# Designing a nanobody against GroES

The target is the bacterial co-chaperonin GroES: MSNIKPYGDRIAVRVAEQETMSAGGIVIPDTADKEKPQKGEVIAKGPGKRLKDGNFAGMDIAVGDVVLFGKYAGTEFKSKLGTVLILREDDIMGTII

The starting nanobody, numbered sequentially along its chain: QVQLVESGGGLVQAGDSLRVSCAGSGFTFSRAILGWFRQAPGKEREFVASIGFVGIVSYADSVRGRFTISRDNAESMMYLQMNSLKPEDTAVYYCAAEILGEDGNVIPLDWQYWGQGTQVTVSS

Computed backbone of the complex, before any changes:
């Protein structure tokens, strides 16, 4: 099976799928809730930002964490495990304990 | 060795409810993404529902609002509560798991482990 390795400070999170459909089948964005954060479960992470000395910064975020981020952050792709978002460390607002 | 064992299938009438169960062993259950799939005769296996290790759920459109996935990490069990059953829900139901690696440096793209299935038959 193929796997994807996140580069740098990228973090893969799994989120619930959500869609909004109009009566004509046109997706209507929910502009009334733009500031509501999302949560996701971290399924993979990169080594952190590459430093000038060739080392990596690491990240305090761990696989298995639940992270909070802005509703429109990241790049989405559909996997057989569900919807996965690729985020950057700066997209993360915090972890849920 | 990883094992997933489904149970609770049976024959019911349209409109009835049924709960199927999946017992997991040989892995840290709380670190798995879990799912239910089904396969009707002559059809490809299709996604039904999934639940992440912190309870983020997803459902196929055909079952949304009727089926509820849940997990009990203390008992290493996953469940699928199926309400308002229809004849088109007739299938073998499979439990699936993807276990998160300790290093966490790869994105898994597919389900790694499968059970043997439990038959659900809904008569009209």

All structures and changes in binding are computed predictions, unconfirmed by measurement.

## Candidate 1

Q: Do G52→A and L109→D improve recognition of the target?

A: No, predicted recognition is far worse, so the starting design remains the baseline. Binder G52 in CDR2 only grazes target R14 and E41, while L109 in CDR3 rests against target S2, N3, I4 and F77. A charge beside these partly hydrophobic residues may be costly, but the candidate cannot be placed reliably, so its contacts are unknown.

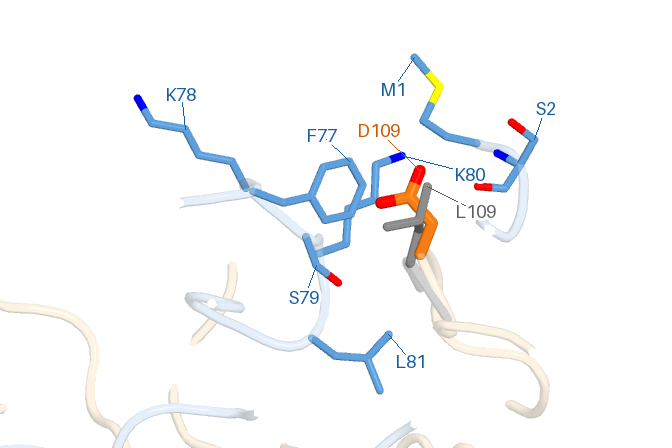
L109→D near target S2 and F77, with the old side chain gray, the new one orange and target residues blue. The close-ups each come from a single predicted structure, whose polar contacts are dashed; the text counts only contacts that most of the models share.

## Candidate 2

Q: Are S58→H and N105→T likely to make the binder stickier?

A: No, predicted binding is about the same, and the baseline stays. Unlike serine, H58 lies against target E17 and hydrogen-bonds to the target's V15 backbone, without evident benefit. Binder position 105 remains peripheral.

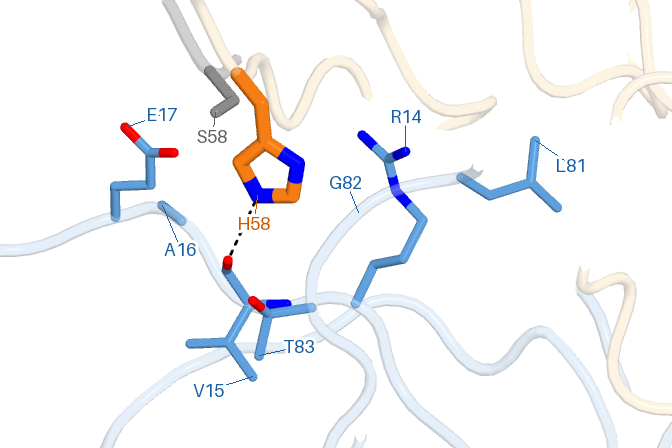
S58→H beside target R14, V15 and E17.

## Candidate 3

Q: I107→L with L109→P: keep or toss, binding-wise?

A: Either; modelled binding hardly moves, so the baseline stands. L107 retains the backbone bond to target I4, exchanging contact with target P6, A12 and A44 for I43. P109 leaves target I4 and F77 and reaches M1. This patch seems to tolerate different nonpolar shapes.

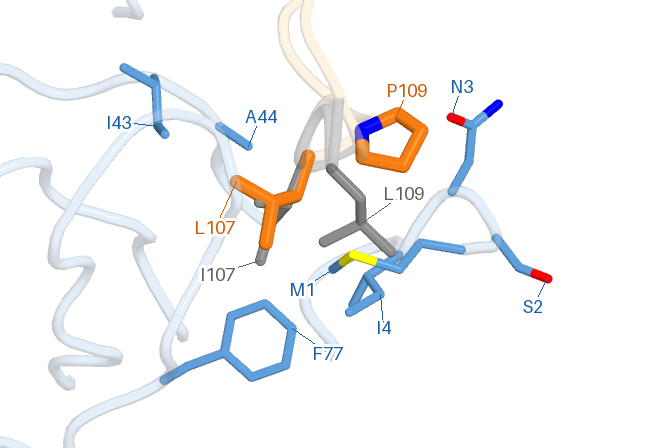
I107→L and L109→P among target M1, I4, I43 and F77.

## Candidate 4

Q: Do I56→V, L100→P, V106→G and I107→V improve recognition?

A: No, computed recognition worsens, and none is kept. V56 loses packing with target V15 and G40, P100 with target V63, and G106 with target N3. V107 covers less of the target. New backbone bonds form, but the one between binder G104 and target K45 disappears. Trimming four side chains together may sacrifice too much contact.

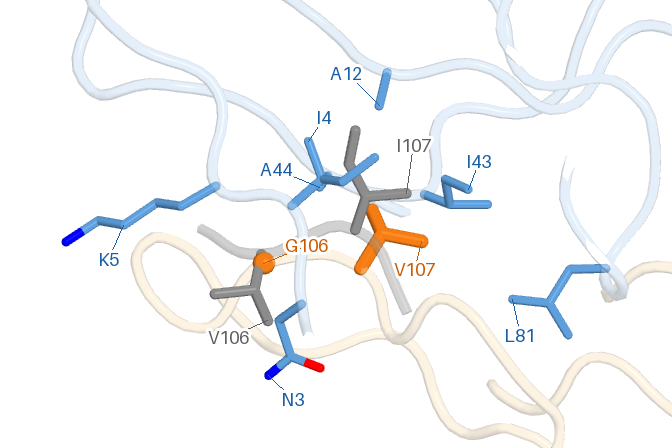
I107→V and V106→G near target N3, I4, I43 and A44.

## Candidate 5

Q: Should V54→G, S58→L, V106→T and I107→V make the binder stickier?

A: Yes, it is predicted to be stickier, and all four enter the baseline. G54 gives up packing against target E41 and V66 but adds a backbone bond to target K39, while binder G55 gains one to E41. Glycine may let CDR2 settle more comfortably. L58 makes only light contact, T106 stays against target N3, and V107 sits on target I43 and A44. No single replacement can be credited.

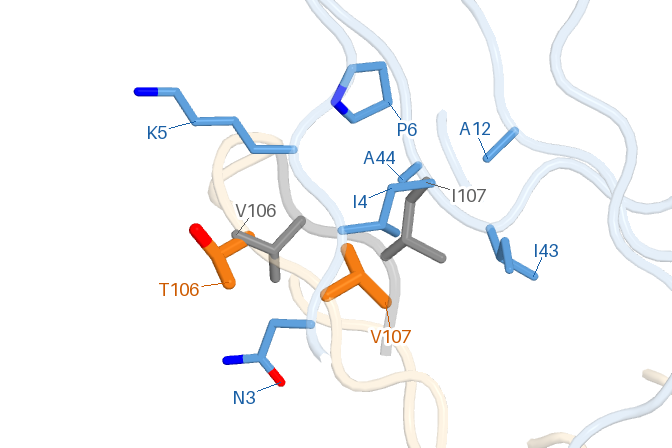
I107→V and V106→T near target N3, I4, I43 and A44.

## Candidate 6

Q: G52→L with F53→G: keep or toss?

A: Toss; predicted binding is far worse. L52 presses against target R14 and E41, which glycine only skimmed. G53 bonds to E41 through its backbone but loses the ring's packing with target E41 and G64. Binder I33 also leaves R14, suggesting that bulk at 52 disturbs its neighbours.

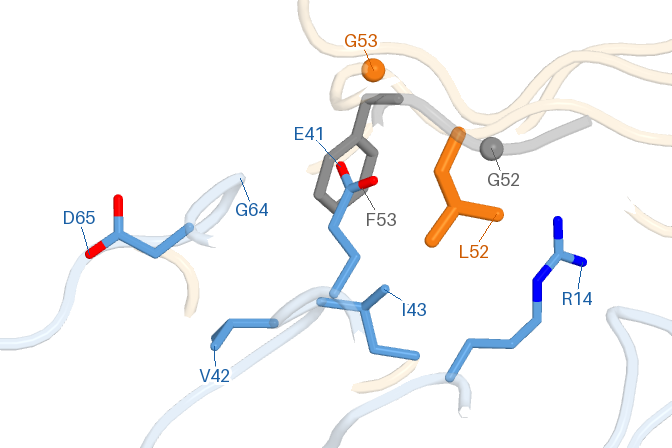
F53→G and G52→L beside target R14, E41 and G64.

## Candidate 7

Q: Do F53→I and E98→L confer better recognition?

A: Yes, modelled recognition improves, and both join the baseline. I53 keeps contact with target G64, adds V63, and meets target E41 through a backbone bond instead of packing. L98 touches target L81 as glutamate did. Removing a charge beside that leucine may help, though the two effects cannot be separated.

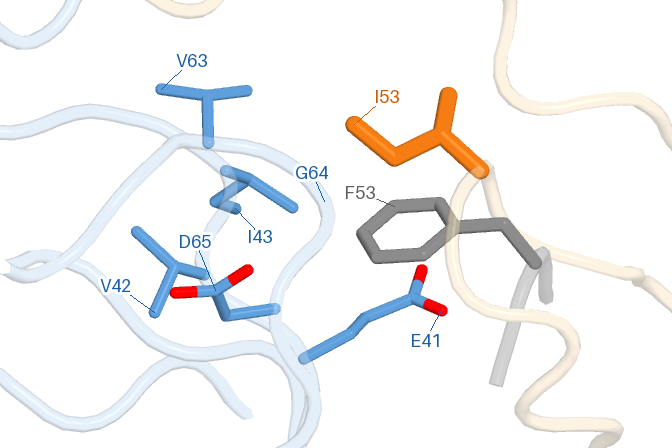
F53→I beside target E41, V63 and G64.

## Candidate 8

Q: Are I33→F and G104→S likely to give a stickier binder?

A: No, it is predicted to be less sticky, and both are dropped. In CDR1, F33 keeps isoleucine's contact with target R14 but loses L81. S104 loses the backbone bond to target K45, perhaps because the loop takes that shape more easily with glycine.

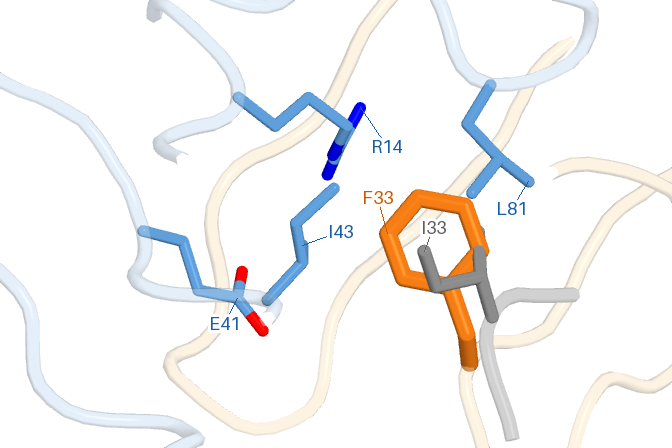
I33→F near target R14 and L81.

## Candidate 9

Q: G54→S with Y59→L: worth keeping for binding?

A: Either way, expected binding is similar, and the baseline is unchanged. S54 adds a side-chain hydrogen bond to target E41, but binder G55 and I56 lose their backbone bonds to it, possibly an even trade. L59 preserves the backbone bond to target E17.

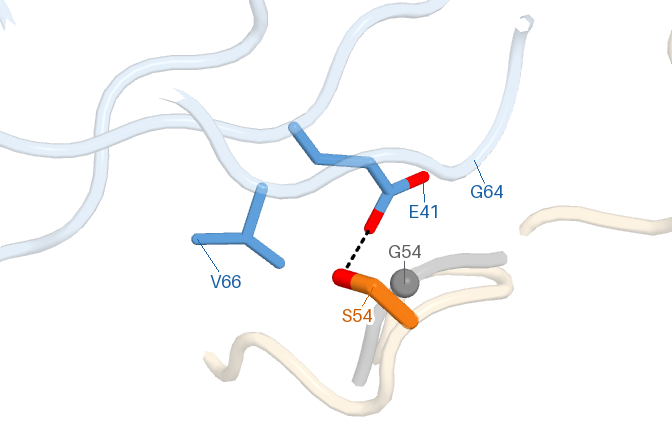
G54→S beside target E41, G64 and V66.

## Candidate 10

Q: Do L98→A and N105→S improve recognition?

A: Yes, predicted recognition improves, making this the new baseline. Local contacts do not explain it: A98 still touches target L81, and S105 remains peripheral. Elsewhere, binder L109 gains a backbone bond to target K80, while binder D110 loses its salt bridge to that lysine and W111 its packing against it. The smaller residues may let CDR3 reseat itself.

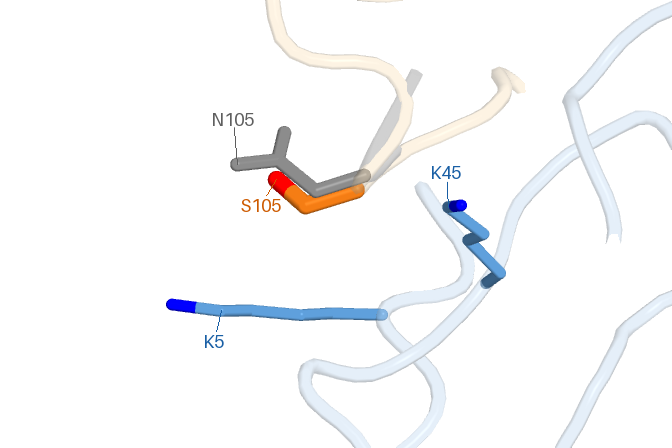
N105→S near target K5 and K45.

## Candidate 11

Q: Would I56→W and L109→G make the binder stickier?

A: No, it is modelled as far less sticky, and neither is kept. W56 reaches target K39 and V66 but loses its backbone bond to target E41, and binder Y59 and R64 lose their links to target E17. G109 retains its backbone bonds but no longer packs against target S2, N3, I4 and F77. Crowding at 56, a gap at 109, or both could be responsible.

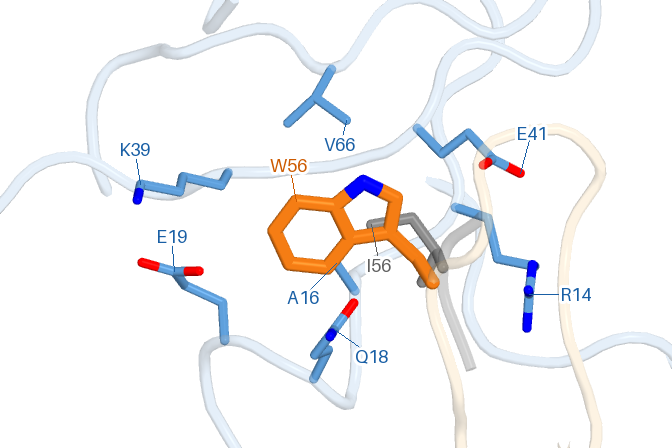
I56→W among target A16, K39, E41 and V66.

## Candidate 12

Q: R31→I with D110→N: keep or toss?

A: Either; computed binding is about level, so the baseline holds. Binder R31 only brushes target V63, and I31 finds no lasting contact. N110 lies against target M1 and K80 just as aspartate does, suggesting that the charge is dispensable here.

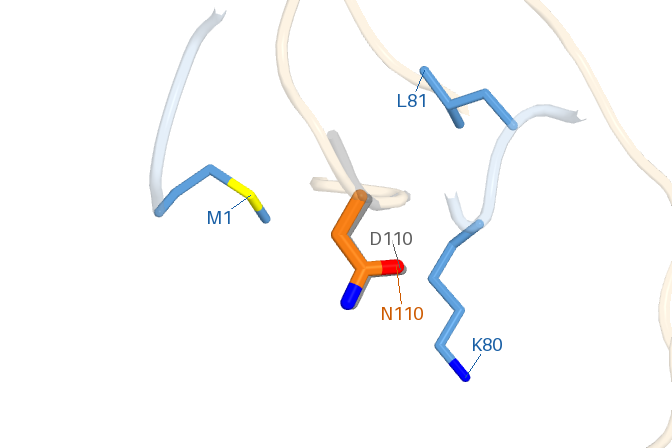
D110→N beside target M1, K80 and L81.

## Candidate 13

Q: Do L100→S and V107→I confer better recognition?

A: No, predicted recognition is essentially unaffected, and neither is adopted. S100 largely gives up leucine's contact with target I43. I107 matches valine, bonding to the target's I4 backbone and nestling against I4, I43 and A44, so either branched side chain appears to fit.

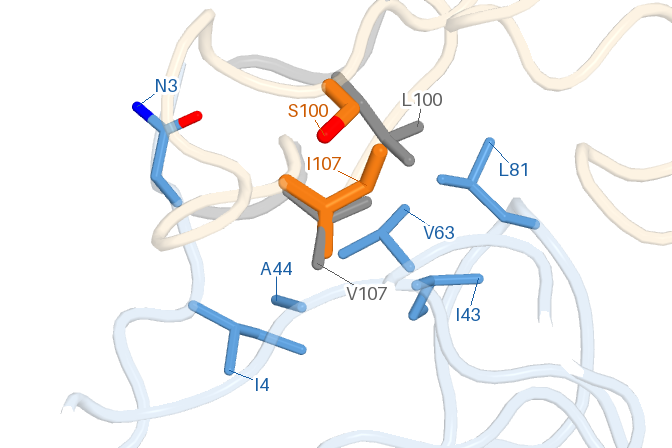
V107→I and L100→S near target I4, I43, A44 and V63.

## Candidate 14

Q: Are G52→A and L58→Q likely to increase stickiness?

A: No, expected binding is far weaker, and both are discarded. A52 now presses on target R14. Q58 keeps leucine's contacts with target R14 and E17 and adds a bond to the target's V15 backbone. These contacts do not explain the drop, but all three candidates replacing G52 fare badly, hinting that the loop needs glycine's small size or flexibility.

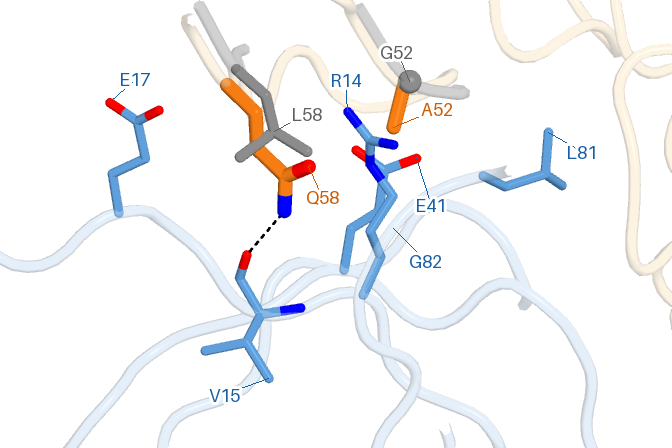
L58→Q and G52→A near target R14, V15, E17 and E41.

## Candidate 15

Q: T106→G with Q112→E: keep or toss, for binding's sake?

A: Toss; predicted binding worsens. G106 loses threonine's packing against target K5 and may loosen this stretch of CDR3. E112 touches target M1 as glutamine does, although its added charge could also matter.

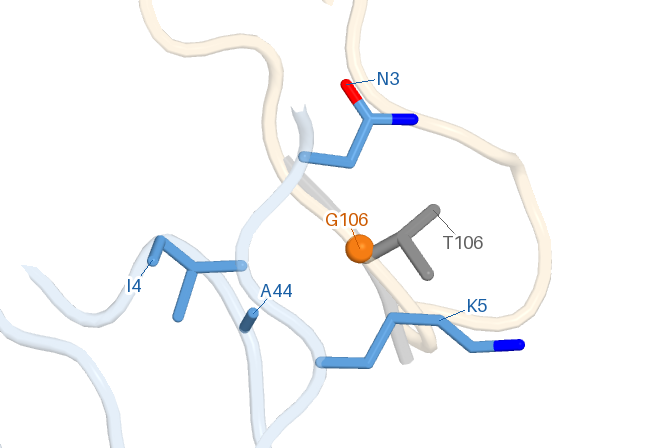
T106→G beside target N3, I4 and K5.

## Candidate 16

Q: Do G104→R and T106→N improve recognition?

A: No, modelled recognition worsens, and the baseline stays. R104 keeps the backbone bond to target K45 and reaches target V63. N106 stays against target K5 and adds a hydrogen bond to target N3. Binder V107, however, loses its packing with target I4, which may outweigh these additions, though the cause is uncertain.

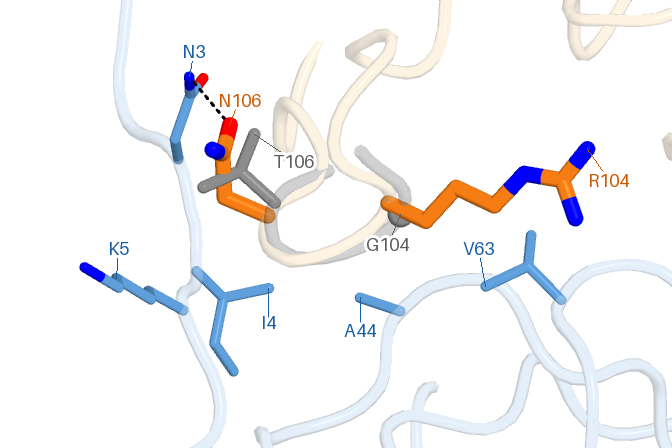
T106→N and G104→R near target N3, I4, K5 and V63.

## The resulting design

Candidate 10 is the best overall, with a confidently modelled interface and far better predicted binding than the start. It carries F53→I, V54→G, S58→L, E98→A, N105→S, V106→T and I107→V.

Its sequence: QVQLVESGGGLVQAGDSLRVSCAGSGFTFSRAILGWFRQAPGKEREFVASIGIGGIVLYADSVRGRFTISRDNAESMMYLQMNSLKPEDTAVYYCAAAILGEDGSTVPLDWQYWGQGTQVTVSS

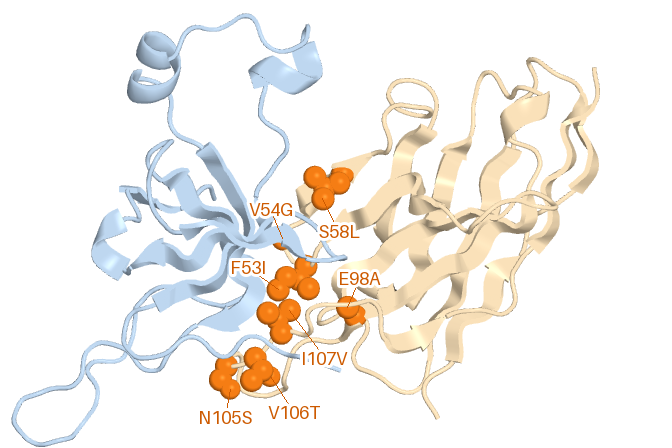
The final complex, with the target pale blue, the binder pale orange and side chains that differ from the start as orange spheres.

## What GroES wants from a binder

The predictions favor backbone hydrogen bonds supported by modest nonpolar side chains. In CDR2, binder positions 54–56 bond to target E41, 56 also to R14, and 59 to E17. The favored combination has glycine at 52 and 54 and isoleucine at 53 and 56.

In CDR3, binder G104, V107 and L109 pair with the target backbone at K45, I4, and S2 and K80, respectively. The models favor a small, uncharged residue at 98 beside target L81, threonine at 106, an aliphatic side chain at 107 and a nonpolar one at 109.

They disfavor candidates with a side chain at 52, a large ring at 33 or 56, a replacement for G104, glycine at 106, or glycine or aspartate at 109. Each was tested alongside other replacements, so individual blame is an inference. Extra side-chain hydrogen bonds do not reliably improve predicted binding.